Researcher: A helix-borne histidine, with acidic, basic and hydrophobic neighbours, marks this site on a response regulator receiver protein from Magnetococcus marinus.

The target sequence is: MQRNGSGRKSCGTHRKVLVVDDSEDNRVLLSHYLEEYDQEVVEAVDGHEAIDKFIENNACIDLVLMDLQMPGCDGLSATQRIREWEKAHSVPRVPIVVLSAHATESHRSSSFNAGCDEFVIKPIRRKRLKKIMAQFISDR

The binder, a nanobody, starts as: DVQLQASGGGSVQAGGSLRLSCVASQNLNIDFVLGWYRQVPGSQRERVALISGDSTDYAGSVEGRFTISRDNAKNSIYLQMNNLKPEDSAVYYCRAIYRTSYWGQGTQVTVSS

The predicted pose of the binder on its target:
């Protein structure tokens, strides 16, 4: 594999956004919003699937949108596990934006401590998603 | 709370056309994703088409034959269905998605060969 200018391995397929949310409504909303960008959507319904799909697709993933509250493996645990995996495999950090139904300071602090790059209240508005894409993906 | 009213179903022969309409009880802001789904008895509802802003998305089985559109002044979305096939026979539902989903009552489409 070849590294590109960002230090990540060359992706053999389309660039991807990993959307993690246990709600079908939220996944449909986000997937449709993302249609106007070049990235393909990979969906996961919980933290375990998120980790599996992140590892499977790491070379192609430009961004993770991570729901915080999910049954079983929650978004904090999934974020921590992804960061540990990146460090163990010496790959660059992928931007992770945590999405939360509740904007408590505890949820926000815990999310950044787990390794997220941004914290956003659900549902994410189209305008807010545009800012996130520009912030984390605009130079691709 | 948003209420949706779907209409425009009916019976047509294969190759025919129908236009479905869905009227919302209030204006829907730009952040809503609107669409049409369909269901045959014994199956789950399947996505047919979605629209938000200028972005549209179609199921592969209907792409090129169906067109989704919206008229914000009338709080309406439409599904123009051309070159209908018997496999398009289903109950069609409109859906509006933002914080949760709102569903219209179904309208039956029957396509005879």

Modeller: Every structure and change in binding here is computed, and none is measured. Numbering is sequential along each chain, not by an antibody scheme. That target histidine, His32, meets the binder's CDR1 and CDR2 loops. CDR1 also reaches target Arg125 and Arg126, while CDR3 spans from target Glu24 and Asp25 to Pro123.

Researcher: Binder Ser52, in CDR2, hydrogen-bonds to target His32 and Arg126. Is Ser52Pro predicted to bind less or more avidly than the start?

Modeller: Far less avidly, with no reliable bound pose. Proline lacks both a hydroxyl and a backbone NH, and its ring may not fit here. The start remains the incumbent, our best design so far.

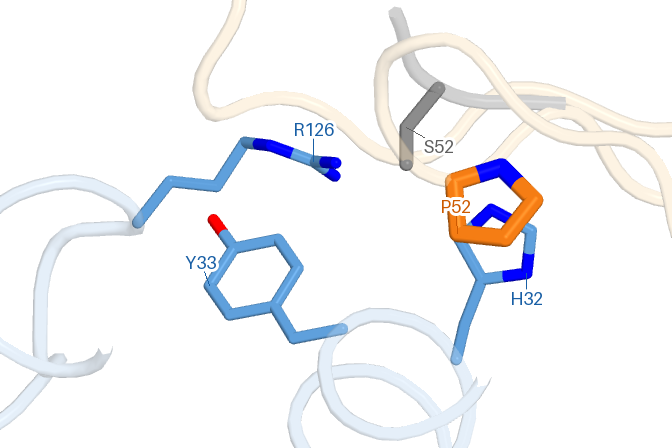
Ser52Pro overlaid on the earlier pose, with the old side chain gray, the new one orange, and target His32, Tyr33 and Arg126 blue. These views use one predicted model apiece and draw its polar contacts as dashes; the text goes by what most predictions agree on, which may be fewer bonds.

Researcher: Binder Asp57, in CDR2, lies near target Glu35, and Arg99, in CDR3, rests on target Pro123. Which direction does binding move with Asp57Thr/Arg99Phe?

Modeller: Upward in the prediction, making this the incumbent. Thr57 only grazes the target, while Phe99 nestles against target Asn26, Leu29, Lys122, Pro123 and Ile124. Reduced charge repulsion or added packing could help, but this round cannot separate the replacements.

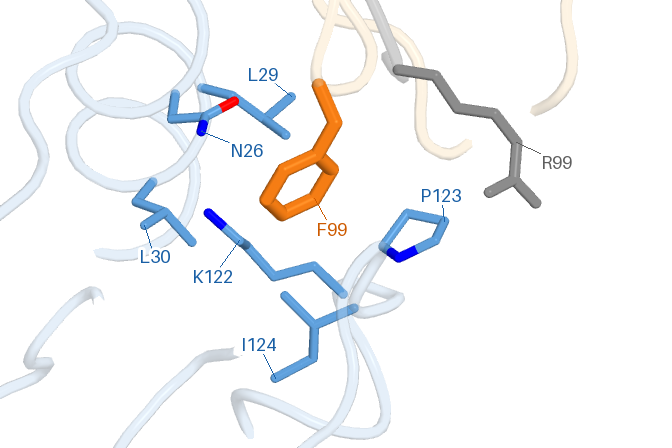
Arg99Phe with target Asn26, Leu29, Leu30, Lys122, Pro123 and Ile124.

Researcher: With binder Phe99 covering that patch, is Phe99Pro an upgrade?

Modeller: No, it's a predicted sideways move, so Phe99 stays. Proline keeps only the contact with target Pro123. The previous gain may therefore owe more to removing Arg99 or Asp57 than to aromatic packing.

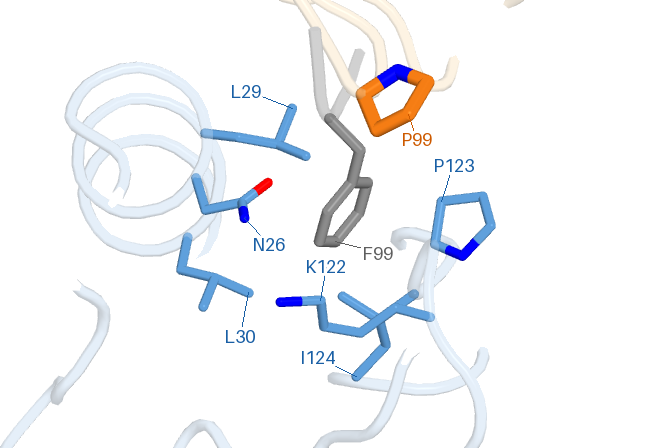
Phe99Pro with target Asn26, Leu29, Leu30, Lys122, Pro123 and Ile124.

Researcher: Binder Ser52 now hydrogen-bonds to target His32, Glu36 and Arg126. Would binding be better or worse after Ser52Asp?

Modeller: Far worse, the prediction says, and no dependable pose emerges. A carboxylate may be too bulky here, or repelled by target Glu36.

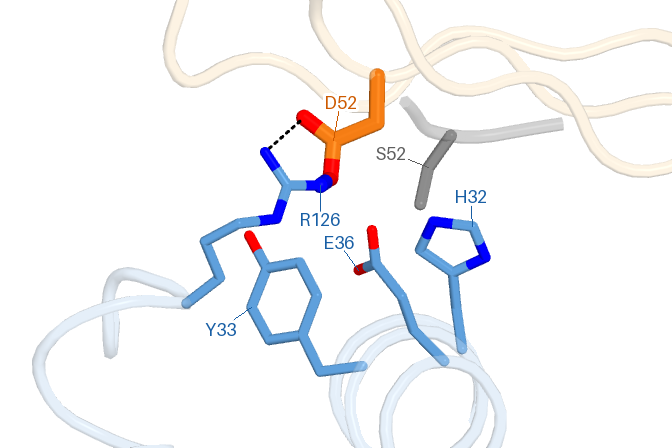
Ser52Asp with target His32, Tyr33, Glu36 and Arg126.

Researcher: Ser52Gly replaces that same hydrogen-bonding serine. Does it bind less or more avidly than the incumbent?

Modeller: More avidly, as modelled, and it is carried forward. Glycine only brushes those three target residues, so contacts don't explain the gain. Perhaps this spot favors minimal bulk or a more adaptable backbone.

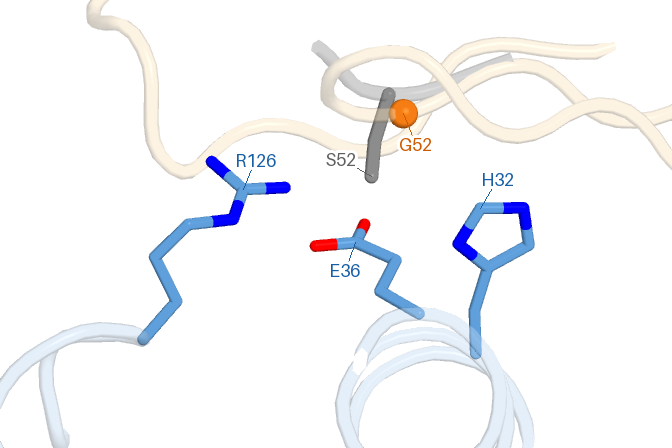
Ser52Gly with target His32, Glu36 and Arg126.

Researcher: Binder Asn29, in CDR1, has no lasting target contact, and Ser55, in CDR2, leans on target Glu36. Which way does binding move with Asn29Asp/Ser55Arg?

Modeller: Upward, by prediction, and both join the incumbent. Asp29 forms a salt bridge with target Arg125. Arg55 forms one with target Glu35 and lies along His32 and Glu36. Each complements the local charge, a plausible benefit, though their shares are unknown.

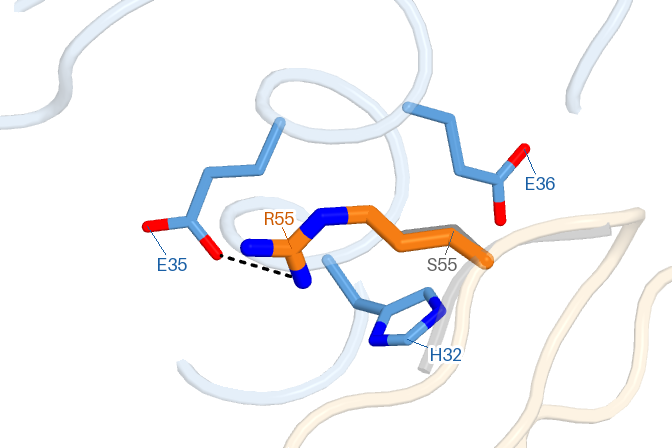
Ser55Arg with target His32, Glu35 and Glu36.

Researcher: Binder Asp29 pairs with target Arg125, and binder Asp31 with both Arg125 and Arg126. Is Asp29Lys/Asp31Gln an upgrade?

Modeller: No, it's a large predicted downgrade. Lys29 finds no stable partner, and although Gln31 hydrogen-bonds to target Tyr33 and the Arg126 backbone, the salt bridges vanish. Some CDR3 contacts go too. The target's arginine pair probably prefers acidic partners.

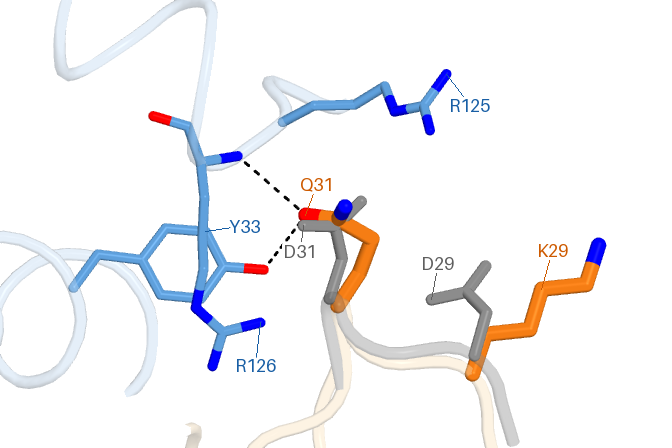
Asp29Lys/Asp31Gln with target Tyr33, Arg125 and Arg126.

Researcher: Binder Phe32, in CDR1, skims target Arg126, and Ser101, in CDR3, hydrogen-bonds to target Asp25 through backbone and side chain. Would Phe32Ile/Ser101Phe bind better or worse?

Modeller: Much worse, as computed, with no trustworthy placement. Losing the serine hydroxyl could matter, as could reshaping CDR1, but neither is isolated.

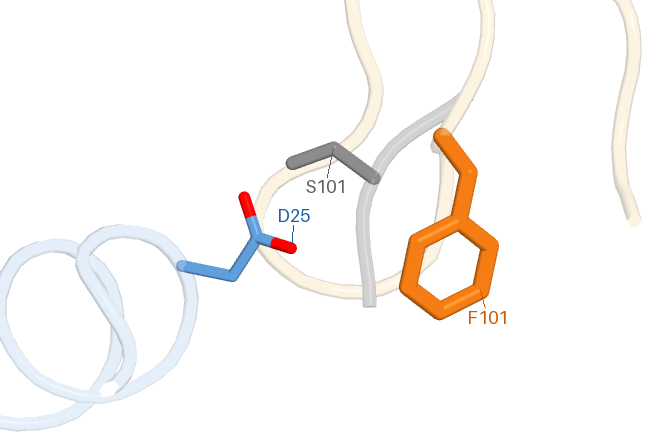
Ser101Phe overlaid on the earlier pose, with target Asp25.

Researcher: In CDR2, Gly53 lightly touches target Glu36 and Arg126, while Arg55 bridges to target Glu35. Does Gly53Tyr/Arg55Gly bind less or more avidly?

Modeller: Far less avidly, in the prediction. Tyr53 rests against target Arg126, but Gly55 gives up the salt bridge and most packing, and binder Asp54 ends up near target Glu36. A poorer charge match may contribute, alongside contacts lost in the other loops.

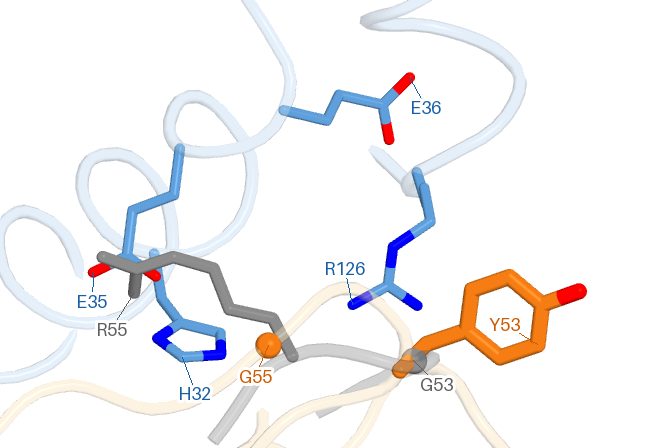
Gly53Tyr/Arg55Gly with target His32, Glu35, Glu36 and Arg126.

Researcher: Binder Thr100, in CDR3, scarcely reaches target Asp25. Which direction does binding move with Thr100Trp?

Modeller: Downward, as modelled. Tryptophan gains no persistent contact, binder Arg95 loses its salt bridge to target Glu24, and binder Tyr98 lets go of target Ile124. The bulk may distort the loop.

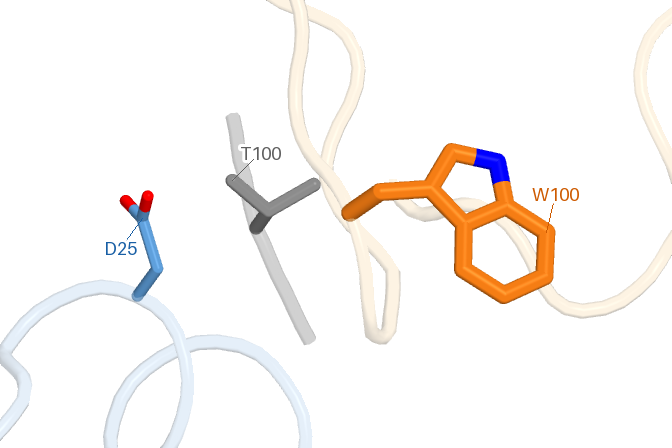
Thr100Trp with target Asp25.

Researcher: Binder Val33, in CDR1, sits against target Leu29, His32 and Tyr33, and Phe99 covers the patch around target Pro123. Is Val33Glu/Phe99Ile an upgrade?

Modeller: No, it's a steep predicted downgrade, without a convincing pose. Since position 99 tolerates proline, I suspect the charge placed in valine's largely hydrophobic niche, though the pair doesn't prove it.

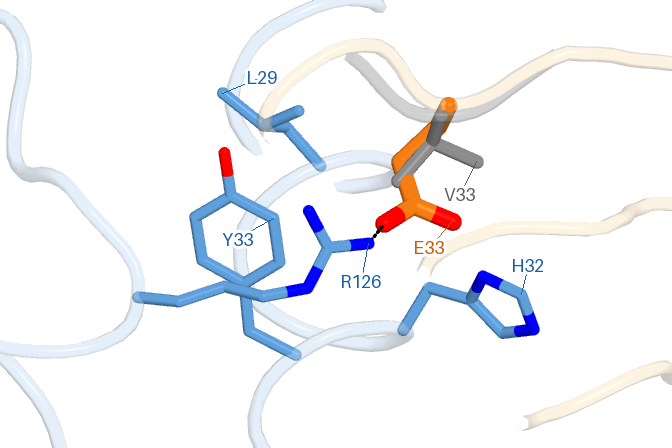
Val33Glu with target Leu29, His32, Tyr33 and Arg126.

Researcher: In the incumbent, the Gly52 backbone hydrogen-bonds to target His32. Would binding be better or worse after Gly52Asp?

Modeller: Far worse, by prediction, even though Asp52 hydrogen-bonds to target His32 and forms a salt bridge with Arg126. Binder Arg55 trades its packing on that histidine for a hydrogen bond to its backbone. Crowding would fit the whole series at position 52: glycine leads serine, with aspartate and proline far behind.

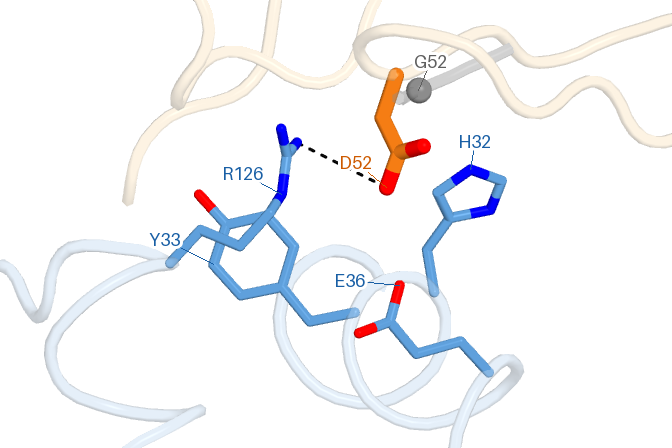
Gly52Asp with target His32, Tyr33, Glu36 and Arg126.

Researcher: Binder Ile51, in CDR2, grazes target His32. Tyr98, in CDR3, lies against target Leu29, Pro123 and Ile124, hydrogen-bonding to the Ile124 backbone. Does Ile51Val/Tyr98Met bind less or more avidly?

Modeller: Less avidly, as computed. Val51 remains marginal, Met98 makes only glancing contacts, and binder Phe99 loses part of its packing. The missing tyrosine seems the likelier cause, although both positions change.

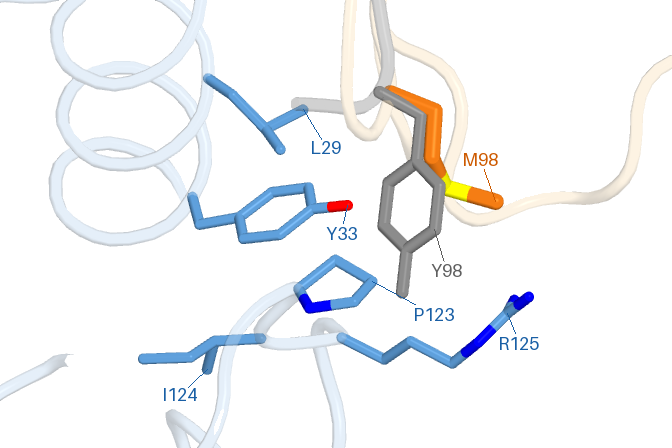
Tyr98Met with target Leu29, Tyr33, Pro123, Ile124 and Arg125.

Researcher: Taking that tyrosine beside target Ile124 alone, which way does binding move with Tyr98Asn?

Modeller: Sharply downward, in the prediction. Asn98 merely brushes target Leu29 and Tyr33, and a new contact between binder Phe99 and target Leu30 doesn't compensate. Asparagine is probably too short and polar to stand in for the ring.

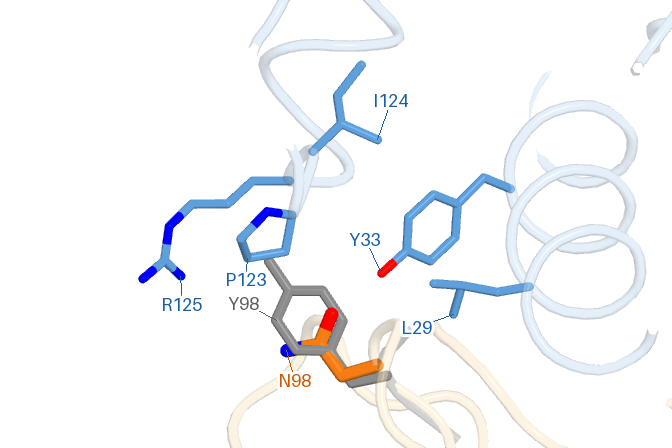
Tyr98Asn with target Leu29, Tyr33, Pro123, Ile124 and Arg125.

Researcher: Binder Tyr98 and Phe99 share target Leu29, Pro123 and Ile124. Is Tyr98Asp/Phe99Arg an upgrade?

Modeller: No, it's a large computed downgrade. Asp98 pairs with target Arg125, but Arg99 brings a like charge near it. Binder Asp29 loses its own bridge there, and CDR1 loses hydrogen bonds to target Arg126. These charges seem to sacrifice packing while disturbing existing pairs.

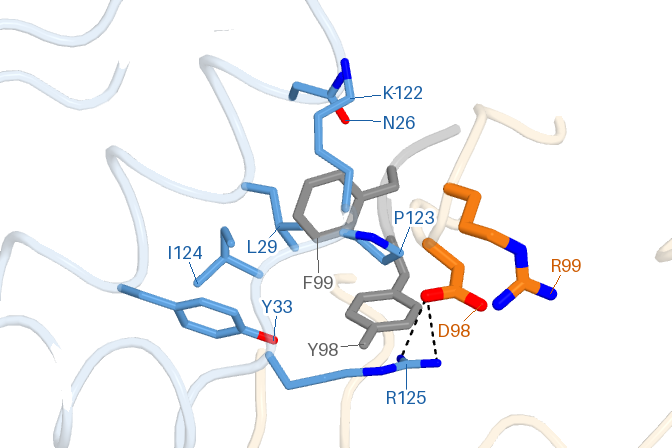
Tyr98Asp/Phe99Arg with target residues including Leu29, Pro123, Ile124 and Arg125.

Researcher: Binder Val33 and Tyr98 both press on target Leu29 and its surroundings. Would Val33Ser/Tyr98Val bind better or worse?

Modeller: Far worse, as modelled, with no well-defined pose. Both replacements shrink the hydrophobic surface on offer, which may leave that patch poorly covered.

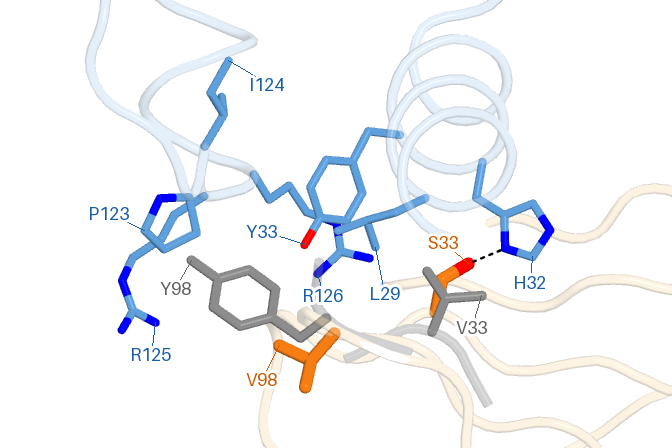
Val33Ser/Tyr98Val with target residues including Leu29, His32, Tyr33 and Ile124.

Researcher: Binder Gly53 skims target Glu36 and Arg126, and Ser101 hydrogen-bonds to target Asp25. Does Gly53Glu/Ser101Arg bind less or more avidly?

Modeller: Far less avidly, by prediction. The Glu53 backbone hydrogen-bonds to target Glu36, and Arg101 forms a salt bridge with target Asp25. However, binder Arg95 loses its bridge to target Glu24, and binder Arg55 and Ile97 lose packing on target His32 and Val28, respectively. The longer side chains may displace their neighbours.

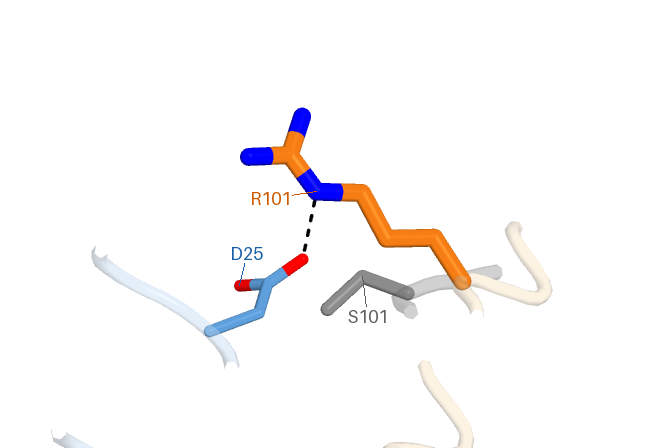
Ser101Arg with target Asp25.

Researcher: Which design is best overall?

Modeller: The incumbent carrying Asn29Asp/Ser52Gly/Ser55Arg/Asp57Thr/Arg99Phe. It is predicted to bind far better than the start, with a confidently modelled interface.

Its sequence is: DVQLQASGGGSVQAGGSLRLSCVASQNLDIDFVLGWYRQVPGSQRERVALIGGDRTTYAGSVEGRFTISRDNAKNSIYLQMNNLKPEDSAVYYCRAIYFTSYWGQGTQVTVSS

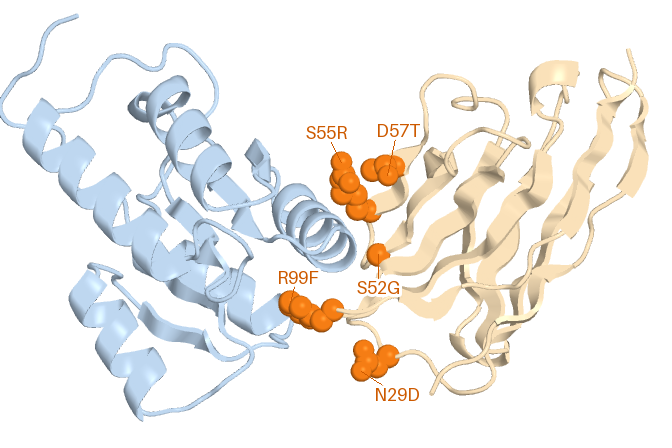
The whole final complex, with the target pale blue, the binder pale orange and side chains differing from the start as orange spheres.

Researcher: What does this target want from a binder?

Modeller: The predictions favor matched charges around a hydrophobic centre. Binder Asp29 and Asp31 face the target's Arg125 and Arg126 patch, Arg55 meets target Glu35, and Arg95 meets target Glu24 and Asp25. Between them, binder Val33, Ile97 and Tyr98 cover target Leu29, with the tyrosine also bonding to the target's Ile124 backbone. Binder position 99 accepts phenylalanine or proline.

They also favor small binder residues where room seems limited: glycine at 52 beside target His32 and, less certainly, glycine at 53 and serine at 101. They argue against a bulky tryptophan at 100, removing the ring at 98, and probably charge in the hydrophobic centre. A new salt bridge is no assurance of better predicted binding when established contacts give way.